Biochemist: How does a binder grip a surface that mixes greasy side chains, exposed backbone and charges of both signs? Our target is the nucleoside diphosphate kinase regulator from Oceanospirillaceae.

Target: MSELPPIKVTELDIDRLEGMLDKTPYRGDASYDSLREELARAIVVKADEMPDDVVRMNSTVTFEVEESGRQFHLTLCYPHEIKGQPETLSIFAPIGSALLGLSVGQRIDWELPDTKHRHVKIIKVENPQPSN

Starting minibinder: GKKMSEKEIKEFVKKFFNLRGEKDIKYAVKAAKEIVFNKNASEHILIDVQTILQTLLLYASEKNDPELEKEVKKYYNALQKRLERMRQ

Structure prediction before any mutation:
């Protein structure tokens, strides 16, 4: 079992994420098993009950790498939403999937491609606002 | 044949994504470049490479390595244009 508590995910996000992962070409691809497991144990909440400081799909997240003090400002997206804008981050990127469901002040471990680890702290979450 | 099959590309991408604690960032960049310009790469493979290139961009920025960032961004931009055309 995971040593971390289950994340909270909105009804819409869990439906879209699991729906995407259940389709070709993602269905049966073990590369996404970590995300599937995280979603399977997630606590599903209504959008209006989701805390404002919790990362959801399409949140713009400000996070800090504590070792360098470098900050990033990225919007967590589905792959089809990424249009070449540099401030987007795929839900399928390891750091992207790791951000889902975290709240401001939480820290996570980020393993970089050089296999070194960084400590990432969530500074700010800006959620999408469905207008009328 | 002359070019990697889709199955061979999938194994290569999986190695980079799932088995790497790769020690050689230059090798990862070279492999991603080859896949981005491989006519046989499927959209699914290119989406996997998208996550690799995004990860490499974040790494380059965190390390303040502008030469690496410039190179990876070139392949990321090429990838995005290709995905847009494949968007059927």
């Amino acid at each position: 079992m995971s040593e971390l508590p289950p994340i909270k995910v909105t009804e819409l996000d869990i439906d879209r994420l699991e729906g995407m992962l259940d389709k070709t070409p993602y269905r049966g691809d073990a590369s996404y098993d970590s995300l599937r497991e995280e979603l399977a144990r997630a606590i599903v909440v209504k959008a209006d009950e989701m805390p404002d400081d919790v990362v959801r799909m399409n949140s713009t997240v400000t996070f800090e790498v504590e070792e360098s003090g470098r900050q990033f400002h990225l919007t967590l997206c589905y792959p089809h939403e990424i249009k070449g804008q540099p401030e987007t981050l795929s839900i399928f990127a390891p750091i992207g999937s790791a951000l889902l469901g975290l709240s401001v002040g939480q820290r996570i471990d980020w393993e970089l491609p050089d296999t070194k680890h960084r400590h990432v702290k969530i500074i700010k979450v800006e959620n999408p606002q469905p207008s009328n | 044949g002359k070019k990697m099959s889709e199955k061979e590309i999938k194994e290569f991408v999986k190695k980079f994504f799932n088995l790497r604690g790769e020690k050689d960032i230059k090798y990862a960049v070279k492999a991603a470049k080859e896949i981005v310009f491989n006519k046989n790469a499927s959209e699914h493979i290119l989406i996997d490479v998208q996550t690799i290139l995004q990860t490499l961009l974040l790494y380059a920025s965190e390390k303040n390595d502008p030469e690496l960032e410039k190179e990876v961004k070139k392949y990321y931009n090429a990838l995005q244009k290709r995905l847009e055309r494949m968007r059927q």

Structural biologist: It must cover the greasy parts while giving buried polar groups partners. All structures and binding effects here are computed, not measured. Each trial changes the binder and is compared with the baseline, the best design so far.

Biochemist: Do lysine 14 to histidine, glutamate 62 to aspartate, tyrosine 76 to glutamine and glutamine 80 to leucine improve binding?

Structural biologist: No, predicted binding worsens. On the binder's third helix, the shorter Asp62 keeps its salt bridge to target Arg118 but packs less against it. Binder Gln54 and position 80 also lose hydrogen bonds to target backbone, so the cause is unclear.

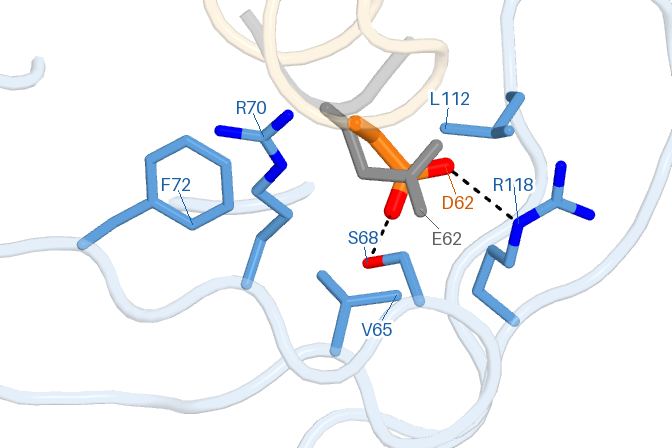
Glutamate 62 to aspartate near target Ser68 and Arg118, with the old side chain gray, the new orange and the target blue. Only one of the repeated predictions is pictured each time, with dashes for its possible hydrogen bonds; the text goes by what most predictions agree on, which may be fewer bonds.

Biochemist: With asparagine 18 to histidine, glutamine 54 to isoleucine, asparagine 64 to tyrosine and glutamate 84 to alanine, does binding go down?

Structural biologist: Yes, it is predicted to drop sharply. Binder Gln54, on the third helix, hydrogen-bonds to the backbone of target Thr88 and Ser90. Isoleucine cannot, and rests against target Leu74 and Trp110 in a shifted pose.

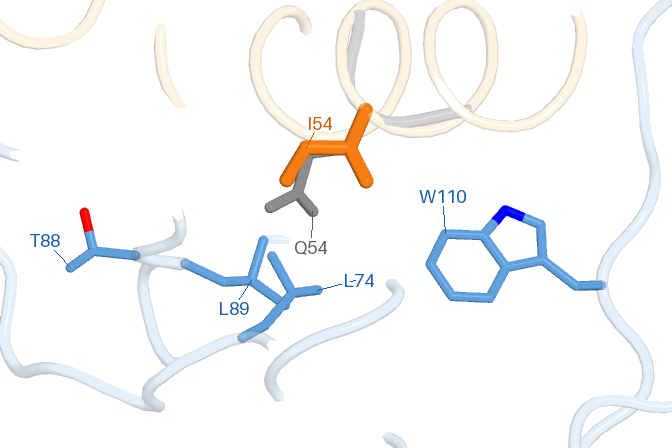
Glutamine 54 to isoleucine near target Leu74 and Trp110, with the old binder overlaid on the new pose.

Biochemist: Do isoleucine 47 to valine and glutamine 54 to histidine improve affinity?

Structural biologist: No, computed affinity falls steeply. Binder His54 keeps the bond to target Thr88 but misses Ser90, while the smaller Val47 touches target Pro79 but no longer Phe92. Either loss could matter.

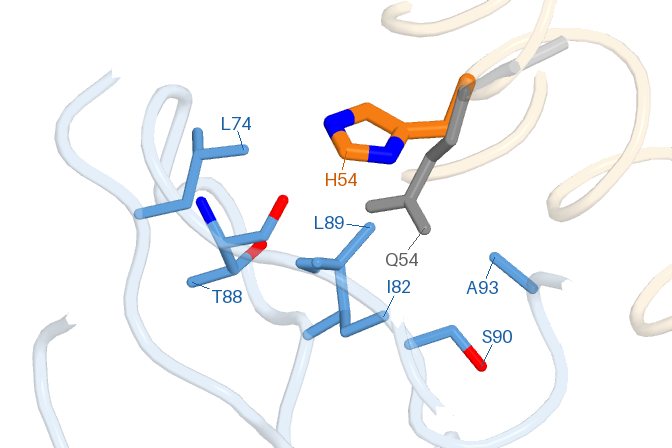
Glutamine 54 to histidine near target Thr88, Leu89 and Ser90.

Biochemist: Do isoleucine 25 to threonine, isoleucine 47 to serine, threonine 51 to serine and leucine 58 to phenylalanine help or hurt?

Structural biologist: They hurt badly in the model. Binder Phe58 reaches more of the target's hydrophobic patch around Phe72, Leu74 and Trp110. However, both serines lose target Phe92, and binder Thr25 only grazes target Pro113. That lost packing may outweigh any gain.

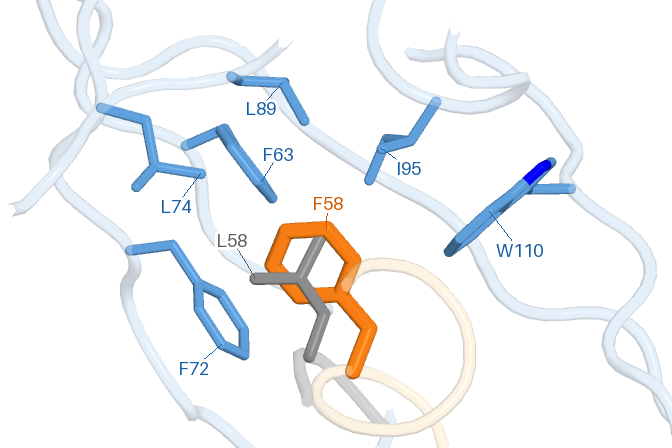
Leucine 58 to phenylalanine among target Phe72, Leu74 and Trp110.

Biochemist: Are glutamate 62 to histidine and glutamine 80 to methionine likely to reinforce the interaction?

Structural biologist: No, they are expected to undermine it severely. Binder His62 hydrogen-bonds to target Arg118 but gives up the salt bridge and the bond to target Ser68. Met80, on the binder's fourth helix, trades a hydrogen bond for packing, apparently another poor exchange.

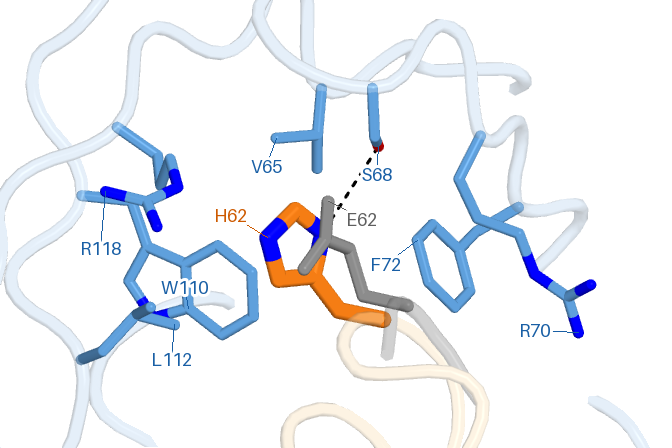
Glutamate 62 to histidine near target Ser68 and Arg118.

Biochemist: Should asparagine 18 to leucine, isoleucine 25 to leucine, glutamine 54 to phenylalanine and tyrosine 59 to phenylalanine go into affinity maturation?

Structural biologist: No, predicted binding is far weaker. Binder Phe54 cannot hydrogen-bond to the target backbone, and Phe59 lacks the hydroxyl that bonded to target Asp114. The pose shifts, and binder Leu25 loses its hold.

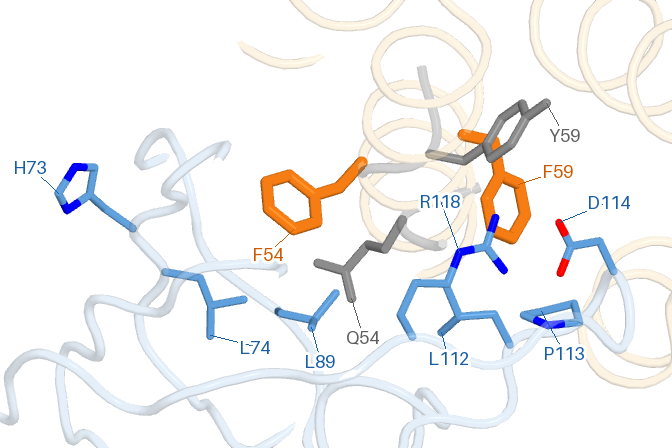
Glutamine 54 and tyrosine 59, each to phenylalanine, near target Leu74, Leu89 and Asp114.

Biochemist: Do threonine 51 to alanine and lysine 63 to glutamate make the binder stick better?

Structural biologist: Yes, much better by prediction, and both enter the baseline. Binder Lys63, ending the third helix, sat near the like-charged target Arg118. Glutamate forms salt bridges with target Arg118 and Lys116, despite nearby Asp114. Binder Ala51 still meets target Phe92 and Ala93. Charge reversal is a plausible explanation, though neither change is isolated.

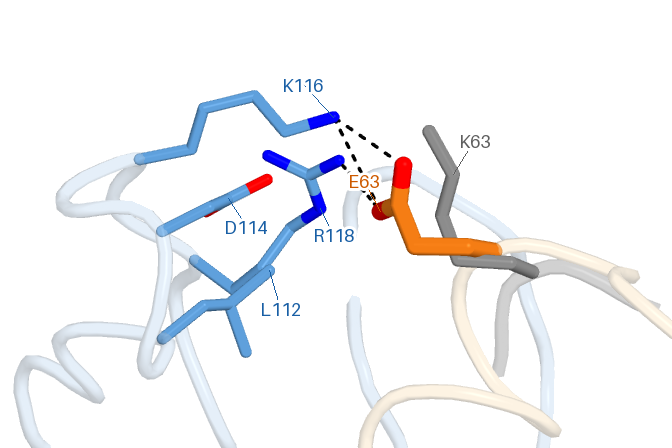
Lysine 63 to glutamate near target Asp114, Lys116 and Arg118.

Biochemist: If I introduce leucine 19 to glutamate and glutamate 22 to lysine, does binding fall?

Structural biologist: No, it holds steady in the model, so the baseline stays. In the loop after the binder's first helix, position 19 lets go of target Pro94 while Lys22 meets target Asp114. These may offset each other.

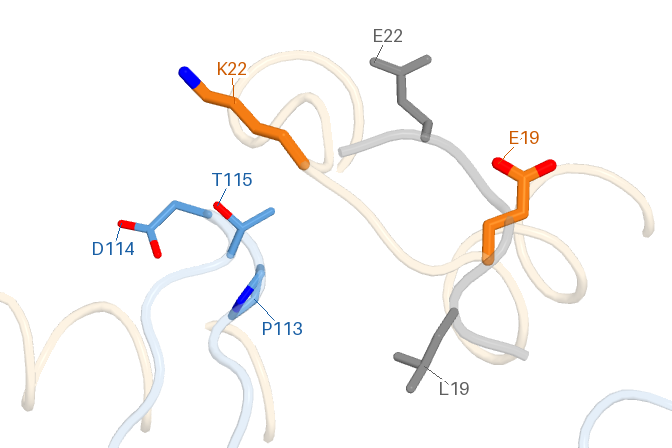
Glutamate 22 to lysine and leucine 19 to glutamate near target Pro113 and Asp114, with the old binder overlaid on the new pose.

Biochemist: Does affinity improve with phenylalanine 17 to tyrosine, isoleucine 25 to aspartate, serine 61 to asparagine and glutamate 62 to methionine?

Structural biologist: No, predicted affinity drops. Binder Asn61 adds a hydrogen bond to target Arg70, but the uncharged Met62 forfeits the salt bridge. Binder Tyr17 loses target Ser31, Tyr32 and Phe92, and Asp25 also disengages.

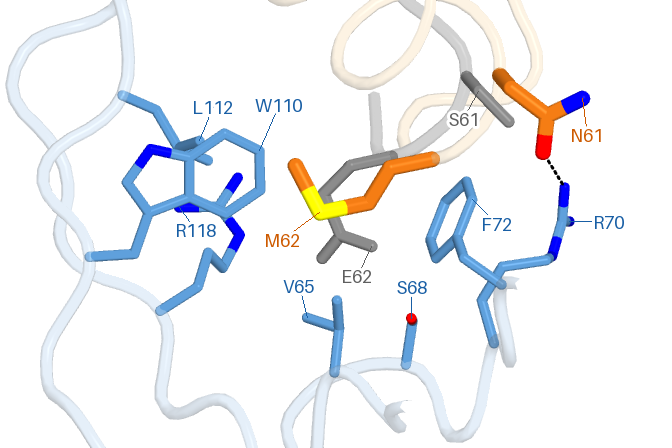
Glutamate 62 to methionine and serine 61 to asparagine near target Arg70 and Arg118.

Biochemist: Do leucine 58 to tyrosine and tyrosine 59 to phenylalanine improve or worsen binding?

Structural biologist: They worsen it computationally. Binder Tyr58 keeps leucine's partners and adds a hydrogen bond to the backbone of target Thr88. Binder Phe59, though, loses the bond to target Asp114 and contact with Pro113, which may cost more.

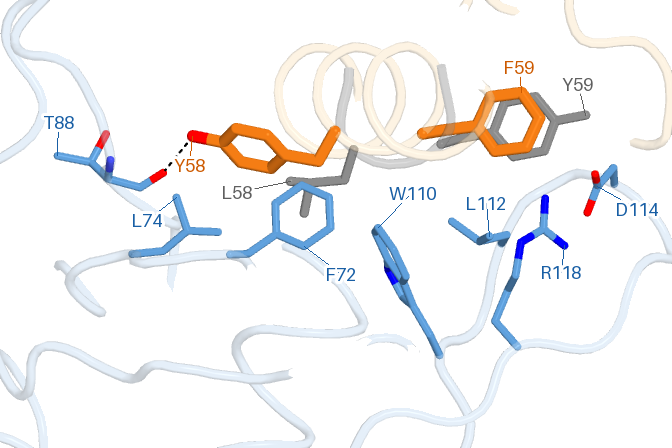
Leucine 58 to tyrosine and tyrosine 59 to phenylalanine near target Thr88, Trp110 and Asp114.

Biochemist: Would phenylalanine 17 to histidine, tyrosine 59 to glutamate, glutamate 62 to glutamine and glutamine 80 to glutamate reinforce the interaction?

Structural biologist: No, the prediction is weaker binding. Binder Glu59 takes over the salt bridge to target Arg118 from position 62, but sacrifices the ring's packing and sits near the negative target Asp114. Binder His17 loses steady contact.

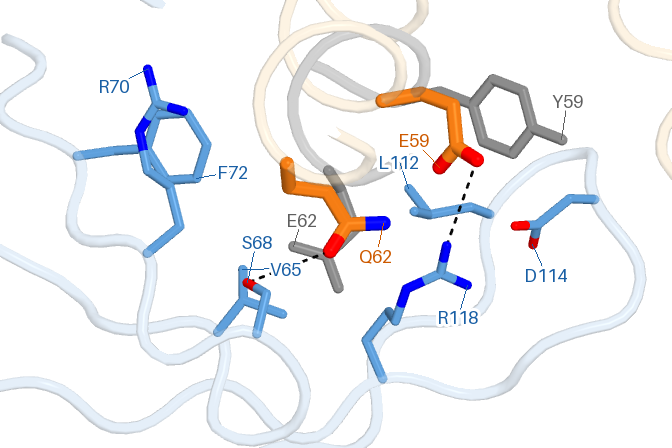
Glutamate 62 to glutamine and tyrosine 59 to glutamate near target Asp114 and Arg118.

Biochemist: Should we adopt lysine 14 to tyrosine, phenylalanine 17 to leucine, leucine 19 to valine and tyrosine 59 to proline?

Structural biologist: No, modelled binding suffers greatly. On the binder's first helix, Leu17 retains only target Tyr32, and Tyr14 scarcely reaches target Ser31. Binder Pro59 keeps only target Pro113 and may distort its own helix.

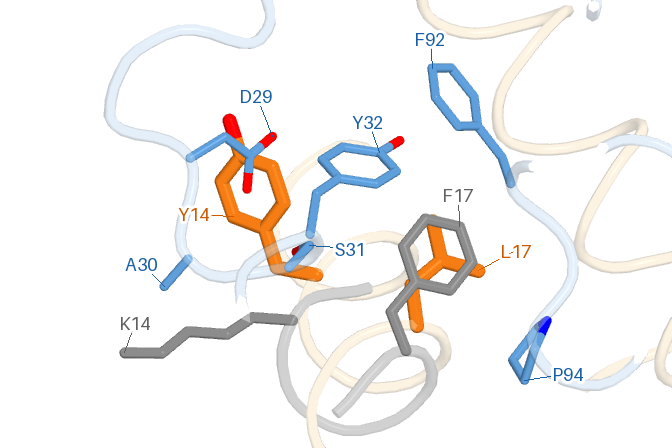
Phenylalanine 17 to leucine and lysine 14 to tyrosine near target Ser31, Tyr32 and Phe92.

Biochemist: Is binding better with phenylalanine 16 to leucine, glutamine 50 to leucine, threonine 55 to proline and leucine 56 to phenylalanine?

Structural biologist: No, it is predicted to be far worse, with no reliable placement of the binder. Binder positions 16, 55 and 56 all lay against target Pro113. A mid-helix proline could disrupt that surface, but the new contacts are unknown.

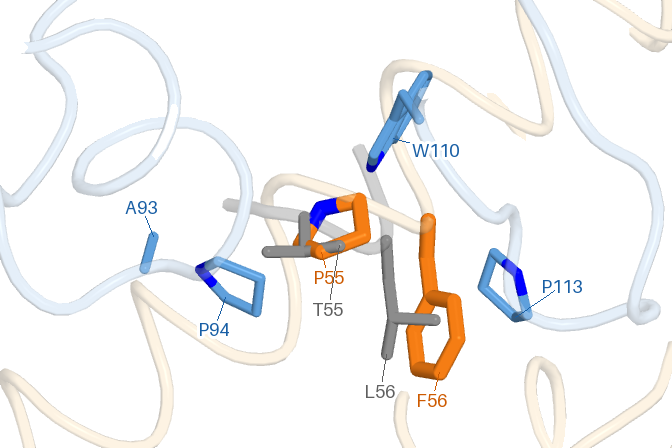
Threonine 55 to proline and leucine 56 to phenylalanine near target Pro94 and Pro113.

Biochemist: Does binding go down with tyrosine 59 to phenylalanine and arginine 87 to methionine?

Structural biologist: Yes, predicted binding drops. Binder Phe59 preserves the ring's packing but not the hydrogen bond to target Asp114, suggesting the hydroxyl matters. Binder Met87 also loses a bond, to the backbone of target Ile82.

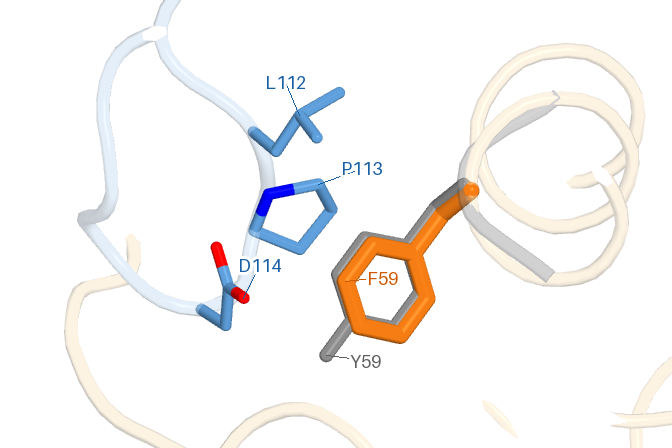
Tyrosine 59 to phenylalanine beside target Leu112, Pro113 and Asp114.

Biochemist: Do leucine 19 to glutamate, arginine 20 to proline, glutamate 22 to lysine and arginine 87 to serine improve affinity?

Structural biologist: Yes, computed affinity improves, and all four join the baseline. Binder Arg20 had no steady partner, whereas Pro20 nestles against target Pro94 and Glu111. Its loop gains backbone hydrogen bonds with target Asp114 and Thr115, while binder Ser87 loses contact. The changes at 19 and 22 were neutral as a pair, so proline may be organizing the loop, though it is not tested alone.

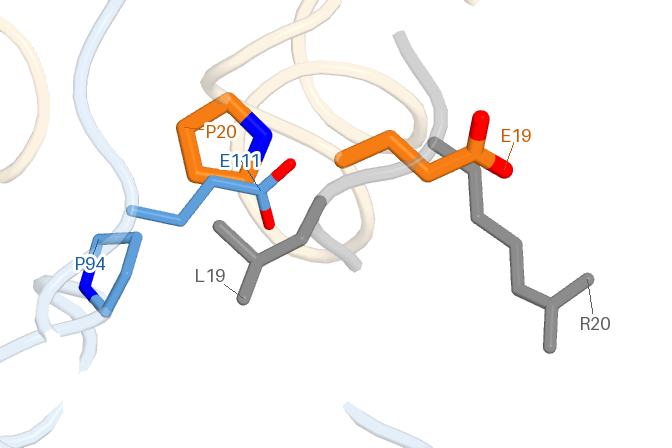
Arginine 20 to proline and leucine 19 to glutamate near target Pro94 and Glu111, with the old binder overlaid on the new pose.

Biochemist: Do glutamine 54 to histidine and glutamate 84 to tyrosine strengthen or weaken binding?

Structural biologist: They weaken it greatly in the prediction. Binder His54 still touches target Leu89 but loses the bonds to Thr88 and Ser90, and the pose shifts. A new backbone bond from binder Tyr84 to target Lys83 apparently cannot compensate.

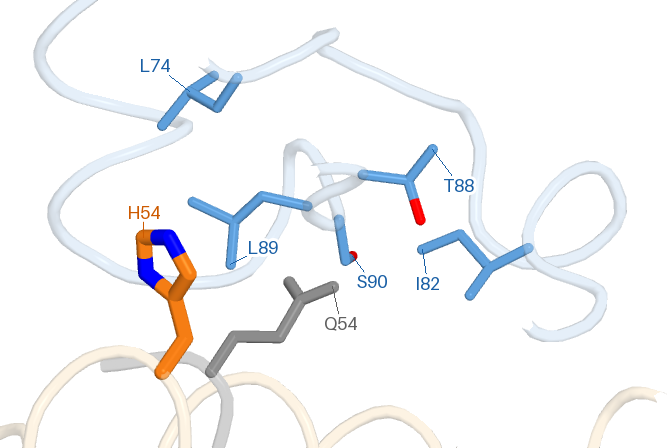
Glutamine 54 to histidine near target Thr88, Leu89 and Ser90.

Biochemist: Which design is best overall?

Structural biologist: The one carrying Glu19, Pro20, Lys22, Ala51, Glu63 and Ser87. Its predicted binding is far better than the start's, with a confidently modelled interface.

Final design: GKKMSEKEIKEFVKKFFNEPGKKDIKYAVKAAKEIVFNKNASEHILIDVQAILQTLLLYASEENDPELEKEVKKYYNALQKRLERMSQ

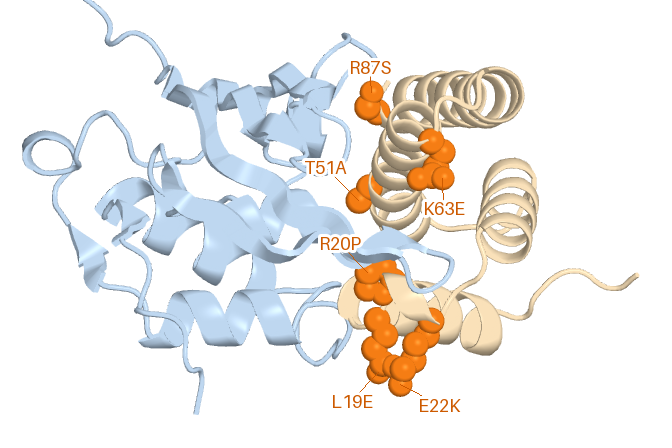
The whole final complex, target pale blue and binder pale orange, with side chains that differ from the start as orange spheres.

Biochemist: What does this target want from a binder?

Structural biologist: The predictions favor a helix combining polar anchors with hydrophobic packing, though grouped changes make individual roles inferences. Binder Gln54 bonds to the backbone of target Thr88 and Ser90, Tyr59 offers target Asp114 a hydroxyl, and Glu62 and Glu63 answer the positive patch of target Arg118 and Lys116.

Around them, the models favor binder Leu58 on the target's hydrophobic patch, Phe17, Ile47 and a small Ala51 around target Phe92, Ile25 against target Pro113, and a Pro20 loop pairing with target backbone. They argue against positive charge at binder position 63, proline within the third helix, and trading the hydrogen bonds of positions 54, 59 and 62 for extra packing.